# Designing a minibinder against a bacterial luciferase-like domain

How can a small protein cover greasy side chains, satisfy the hydrogen bonds of a strand edge and accommodate nearby charges all at once? That is the problem posed by this site on a bacterial luciferase-like domain-containing protein. All structures and outcomes here are computer predictions, not measurements.

Target sequence: MWIAGTAEPAIDRAARLAEGWLVSPEPTFEQAKTAIDYYRARCATHKRTPMAIAIRRDIYVGESAAEAEKTARAVVDRGYRGIEPSALVWGDVATVAEKFRRLGAMGYTDVIVRHLVDDQAKIIGSLARLAEVRKAVAAG

Starting binder, 67 residues: DDPTFIIYLRFADEDDDDVEEVDDDDMPKLDRIEFYSDDAFEAFIDELANSPNDIRIKNLLVRMRLR

Predicted structure:
């Protein structure tokens, strides 16, 4: 069983009752850090070790930094799902890997991604590049 | 032992962010494809590019192991 949410009562329920905790795509990286610090403190209070600490991010991994910026900027500028642009992740392989390394350094075990663009060919290219992203995360 | 990637598969119904409101074991146990190497994941995605009608890629959720 996993429990989602970043309100303090939801985090406490996840730490007390669930095997996994899921953070939604809306929190910024700073808010995600604050949330996981609270979650880990609650896990320690309840004497539990979670199996999964996952965060949702909406992403695009481009062919290059310039291509990623061109592709994602129009979507982000028109207001993507009401999510702060700083919570979205787009860039080349190195840029996306660096942002995912930040999440790992906070203690997240997994990221769960959805694409922030609609073009099927671009989504497929971005998905394939996630293999290189993960290799870069593992290396760094 | 643990997969490096998981692709979650959804039924034909409308997809949205309901996956964030998991209240029990059912969502983590939905149809999935598990990958135990990054190259196997990439090969699967490359094969998707050759199968234009097989899945609804826009709402595909992919889990990546960070640690």
């Amino acid at each position: 069983m996993w429990i989602a949410g970043t309100a303090e009562p939801a985090i406490d329920r996840a730490a007390r009752l669930a095997e996994g905790w899921l953070v939604s795509p809306e929190p910024t990286f700073e808010q995600a850090k604050t949330a996981i610090d609270y979650y880990r403190a609650r896990c320690a209070t309840h004497k539990r070790t979670p199996m999964a600490i996952a965060i949702r991010r909406d992403i695009y991994v481009g062919e290059s930094a310039a291509e990623a910026e061109k592709t994602a900027r129009a979507v982000v500028d028109r207001g993507y799902r009401g999510i702060e642009p700083s919570a979205l992740v787009w860039g080349d392989v190195a840029t996306v890997a660096e942002k995912f390394r930040r999440l790992g350094a906070m203690g997240y075990t997994d990221v769960i991604v959805r694409h922030l663009v609609d073009d099927q060919a671009k989504i497929i290219g971005s998905l394939a590049r996630l293999a290189e992203v993960r290799k870069a995360v593992a290396a760094g | 032992d643990d997969p490096t990637f998981i692709i979650y598969l959804r039924f034909a119904d409308e997809d949205d962010d309901d996956v964030e409101e998991v209240d029990d074991d059912d969502m983590p146990k939905l149809d999935r494809i598990e990958f135990y190497s990054d190259d196997a994941f990439e090969a699967f995605i490359d094969e998707l590019a050759n199968s234009p009608n097989d899945i609804r890629i826009k709402n595909l959720l992919v889990r990546m192991r960070l640690r």

Each mutant is made from the best design so far and compared with it. Replacements are always in the binder.

## The binder's third strand and tail

What does F5Y/D17E/R67N do? F5 lies against target L130, A131 and R134, D17 grazes target R81 and R114, and R67 hydrogen-bonds to the backbone of target G104 and T109.

The mutant scores level with the start. Y5 keeps only R134, E17 has no lasting partner, and N67 just brushes T109. The terminal arginine's contacts seem dispensable, though new contacts elsewhere may compensate.

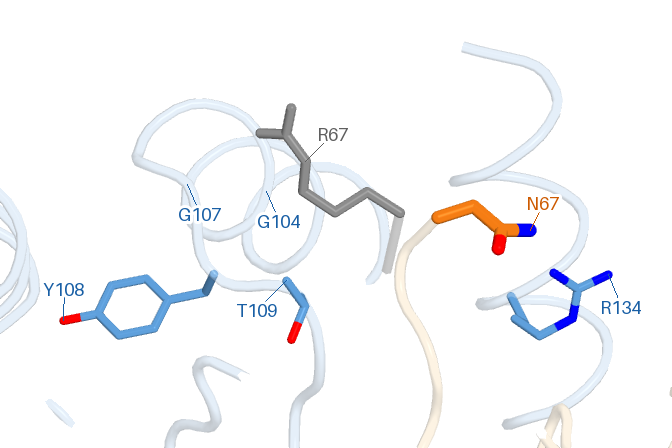
R67N beside target G104, G107, Y108 and T109, with the old side chain gray, the new one orange and target residues blue. Each close-up shows one of several predicted models, with close polar atoms joined by dashes; the description keeps to bonds found in a majority of the models.

How does K58L/M64E/R67M fare? K58 forms a salt bridge with target D118, M64 sits among target F100, V111, L130, V133 and R134, and R67 lies along target G104 and G107 to T109.

The predicted loss is large. L58 and M67 disengage, while E64 keeps its backbone bond to V111 but rests against only F100 and R134. Placing a charge in a mostly hydrophobic pocket is a likely cost.

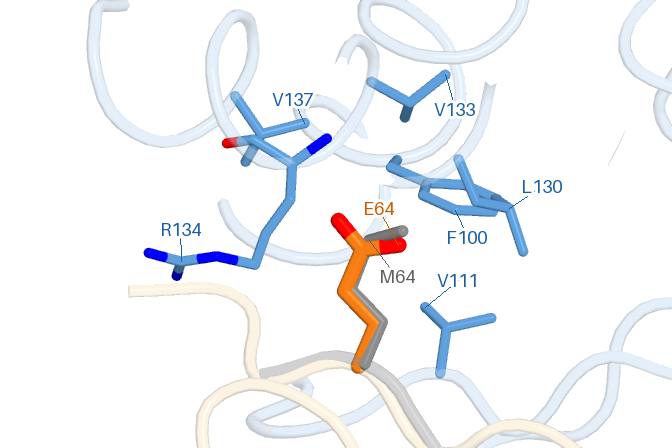
M64E among target F100, V111, L130, V133 and R134.

What follows from E20F/R63F/M64Q? E20 pairs with target R56, R63 pairs with target D110 and touches W2 and I112, and M64 occupies its pocket.

This mutant scores far below the start. Both salt bridges go, although F20 finds target W2, L22 and I112 and F63 keeps its neighbors. Q64 misses L130 and V133, suggesting that even an uncharged polar group suits the pocket poorly.

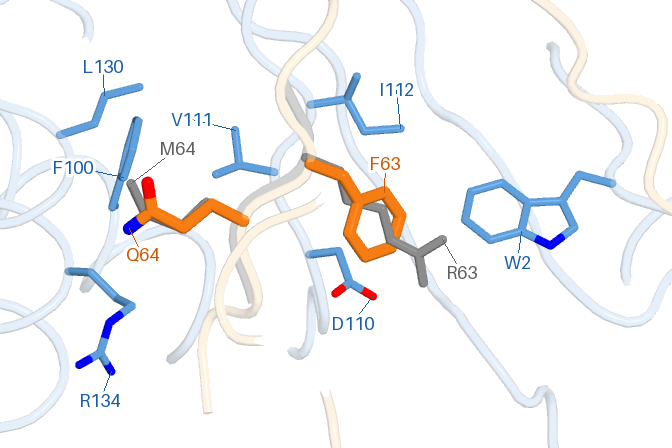
M64Q and R63F with target W2, F100, D110, V111 and I112.

Where does D23E/D38M/R63E land? D23 has no stable target contact, while D38 and R63 form salt bridges with target R134 and D110, respectively.

It roughly ties with the start. E23 pairs with target R81, and M38 leans on target A131, R134 and K135. E63 puts like charges together at D110, so that pairing appears either unimportant or offset by the other changes.

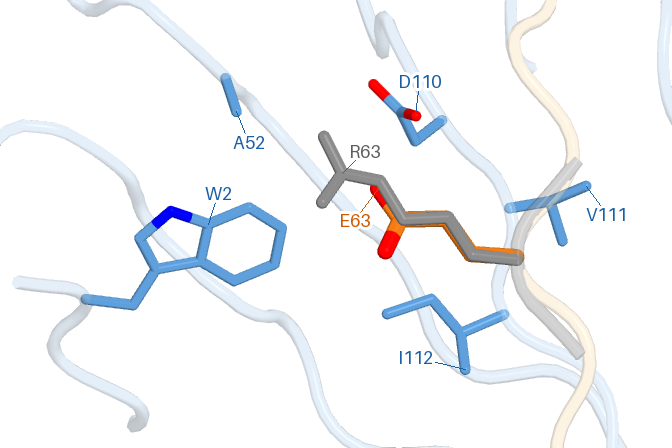
R63E near target W2, D110 and I112.

What is the effect of D15N/P52L/L66A? D15 makes no lasting contact, P52 skims target Q120, and L66 nestles among target F100, L103, G104 and Y108 to V111.

The prediction is essentially unchanged, so the start remains the best design so far. N15 stays free, L52 meets target Q120 and A121, and A66 retains only the backbone bond to T109. The binder shifts position, and fresh contacts may make up for the missing leucine.

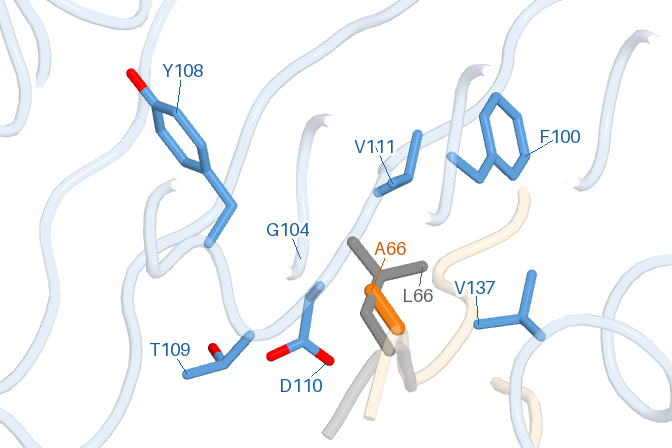
L66A with target F100, G104, Y108, T109 and V111.

## The binder's first helix and the target's sheet

What happens with M27I/P28F? M27 has no regular partner on the target, and P28 touches target W2.

The result is a predicted gain, and both replacements are carried forward. I27 meets target R56, while F28 spreads over target W2, L22 and I112, plausibly covering this hydrophobic patch better than proline can. Salt bridges rearrange too: binder D24 takes over R56 from E20, and binder E21 pairs with target R81 and R114. Neither replacement can be credited alone.

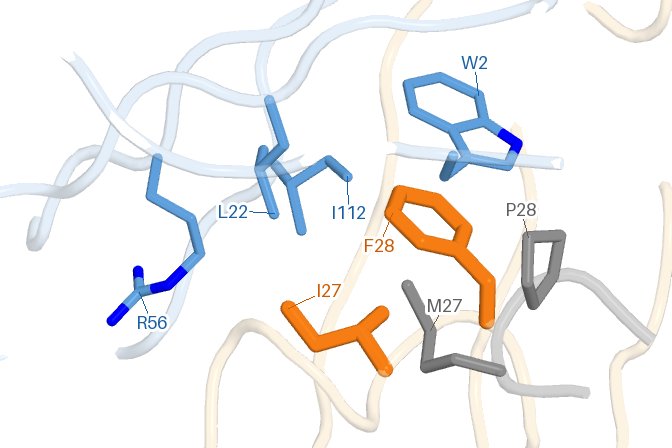
P28F and M27I with target W2, L22, R56 and I112.

## Along the target's last helix

How does L60M/V62M compare? L60 lightly contacts target V113, R114 and L127, while V62 bonds to the backbone of V113 and touches target L130.

It is far inferior by the score. M60 remains peripheral and M62 adds contact with V113 and L127, but binder I27 loses R56 and F28 loses L22 and I112. Extra bulk under the strand may dislodge the first helix.

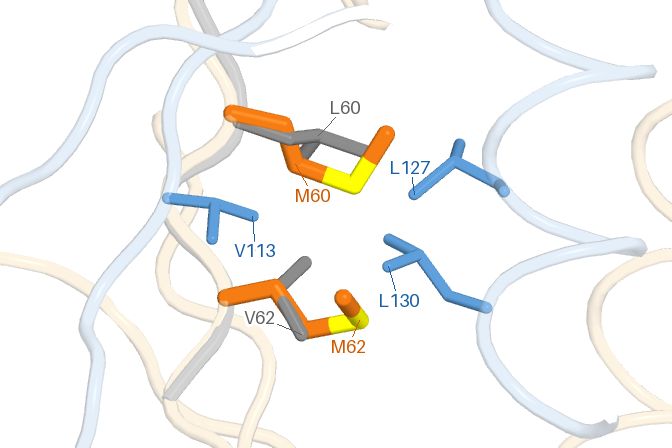
V62M and L60M beside target V113, L127 and L130.

What comes of V22I/I57F? V22 grazes target R114, and I57 rests on target Q120, I123 and I124.

Neither gain nor loss is predicted. I22 has no steady partner, while F57 additionally reaches target L127 and makes a backbone hydrogen bond to Q120. The added contacts do not explain the tie.

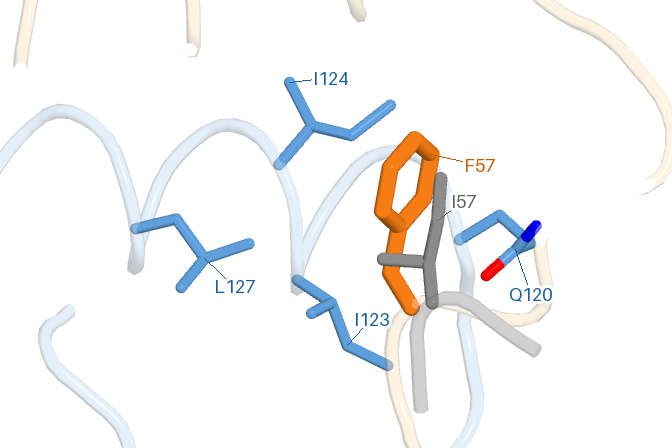
I57F with target Q120, I123, I124 and L127.

How does F5Y/D25E/F41Y score? F5 contacts target L130, A131 and R134, D25 just reaches target A4, and F41 touches L130.

It comes out about even and is not kept. Y41 hydrogen-bonds to the backbone of target L127, but Y5 again retains only R134, and E25 is unengaged. A benefit and a cost may cancel, or all three replacements may matter little.

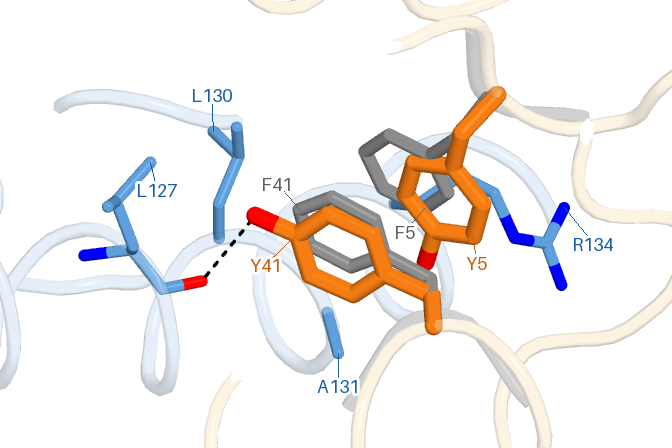
F5Y and F41Y beside target L127, L130, A131 and R134.

## The paired strands and their flanks

What is expected of E21L/L61Q/L66Y? E21 pairs with target R81 and R114, L61 lies across target R56, I112 and R114, and L66 fills the hollow by target F100 and L103.

The combination is expected to hurt badly. L21 forfeits the salt bridges, Q61 hydrogen-bonds to R56 but leaves I112, and Y66 bonds to the backbone of target F100 and G104 but loses L103. The new hydrogen bonds apparently cannot repay these losses and the reduced contact at binder I27 and F28.

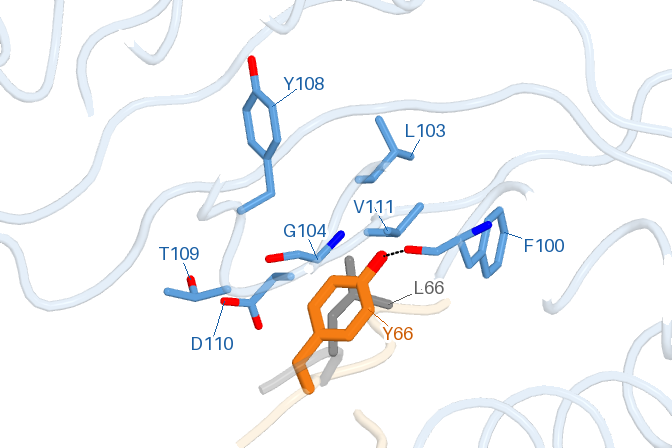
L66Y among target F100, L103, G104 and Y108.

What does F5D/N59Q/R65K bring? F5 covers target L130, A131 and R134, N59 brushes target R114, and R65 has a salt bridge to target D110 and a backbone hydrogen bond with R134.

It brings a large predicted loss. D5 and Q59 make no lasting contact, K65 keeps only the salt bridge, and the binder moves on the target. Since tyrosine is tolerated at position 5, exchanging the ring for a charge is a plausible cause, though not an isolated one.

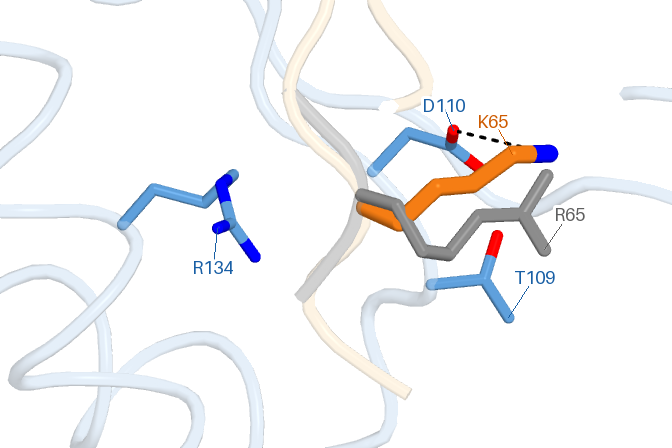
R65K near target T109, D110 and R134.

Where does R63E/M64Y/L66N stand? R63 pairs with target D110, while M64 and L66 occupy neighboring hollows around target F100 and V111.

It scores far below the best design so far. E63 faces a like charge, Y64 misses target L130 and V133, and N66 trades most of leucine's contacts for a bond to the backbone of target Y108. Earlier mutants tolerate R63E and a shortened residue 66, which casts suspicion on M64Y.

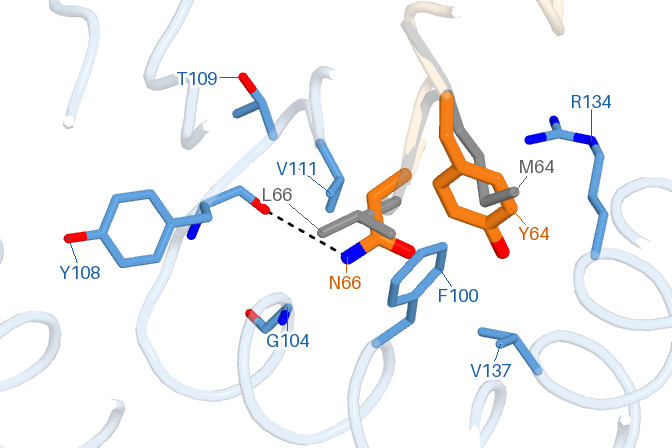
L66N and M64Y with target F100, Y108, T109, V111 and R134.

And what of I27Q/M64Y? I27 leans on target R56, and M64 reaches target L130 and V133 within its pocket.

A large loss is predicted. Q27 disengages, the salt bridges of binder E21 and D24 disappear, and Y64 touches V133 but not L130. Glutamate, glutamine and tyrosine all miss L130, suggesting that the pocket prefers a flexible, nonpolar chain, although position 64 is never changed alone.

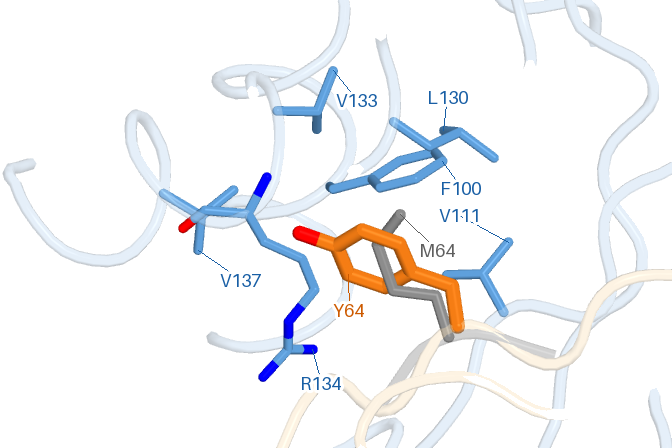
M64Y among target F100, V111, L130, V133 and R134.

How does K58E/L61A turn out? K58 touches target D118, and L61 spans target R56, I112 and R114.

It scores on a par with the best design so far and is set aside. E58 makes a backbone hydrogen bond with R114, the only neighbor that A61 keeps. Leucine's bulk seems unnecessary here, perhaps because binder D24 also gains a salt bridge to R114.

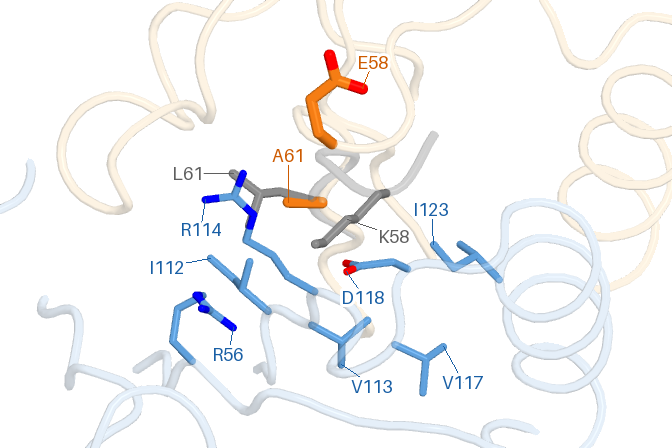
L61A and K58E with target R56, I112, R114 and D118.

What results from D25E/F41Y/L61F? D25 skims target A4, F41 touches target L130, and L61 sits on target R56, I112 and R114.

This mutant is superior by the score, and all three replacements are carried forward. E25 still only skims A4. Y41 keeps L130, adds target L127 and A131, and hydrogen-bonds to the L127 backbone. F61 keeps leucine's neighbors, and its ring may suit the flat, charged ends of the arginines. The earlier tie with D25E/F41Y points toward L61F, but F5Y could have masked a benefit there.

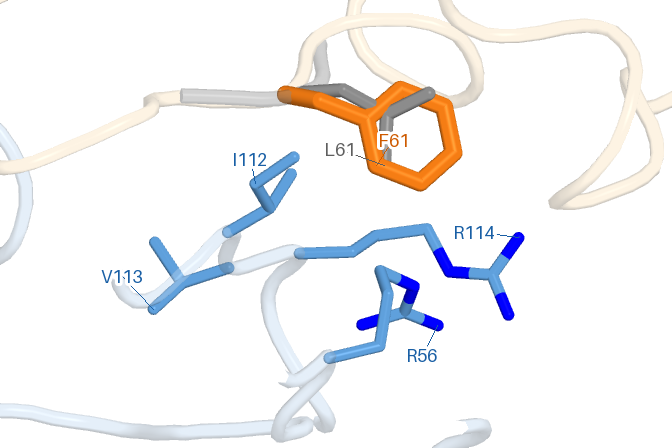
L61F beside target R56, I112, V113 and R114.

## The binder's second helix and following loop

What does I45M/P52L/L60E change? I45 contacts target L127 and A128, P52 meets target Q120, and L60 now rests on L127.

It scores below the best design so far and is not kept. M45 adds target I124 and L52 adds target A121, but E60 moves from L127 to target I123, and binder Y41 and M64 both lose target L130. Since P52L appears in an earlier tie, the charge beside a hydrophobic helix face is a reasonable suspect, though I45M may contribute.

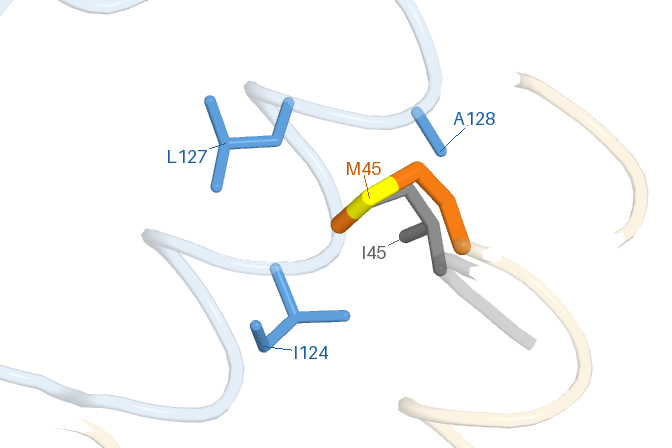
I45M with target I124, L127 and A128.

## The whole interface

The best design overall carries D25E/M27I/P28F/F41Y/L61F. It scores above the start, and its interface is predicted with confidence.

Final sequence: DDPTFIIYLRFADEDDDDVEEVDDEDIFKLDRIEFYSDDAYEAFIDELANSPNDIRIKNLFVRMRLR

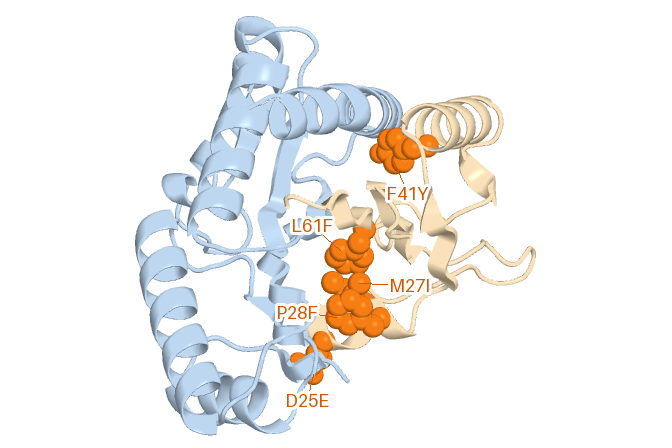
The final complex, with the target pale blue, the binder pale orange and side chains that differ from the start as orange spheres.

The predictions favor a binder strand whose positions 62 and 64 pair with the backbone of target V113 and V111, with compact valine at 62 and methionine at 64 reaching toward target F100 and L130. Over the target's sheet, they favor aromatic rings at binder 28 and 61, a nonpolar residue at 27, and acids at 21 and 24 facing the arginines. Along the target's last helix, the preferred design has rings at binder 5 and 41 and nonpolar chains at 45 and 60.

Binder positions 58, 63 and 67 appear more forgiving. The predictions argue against combinations that put polar or aromatic residues at 64, acids at 5 or 60, or methionines at both 60 and 62. Added local contacts are not expected to help when they come at the cost of the first helix's hold on the target's sheet.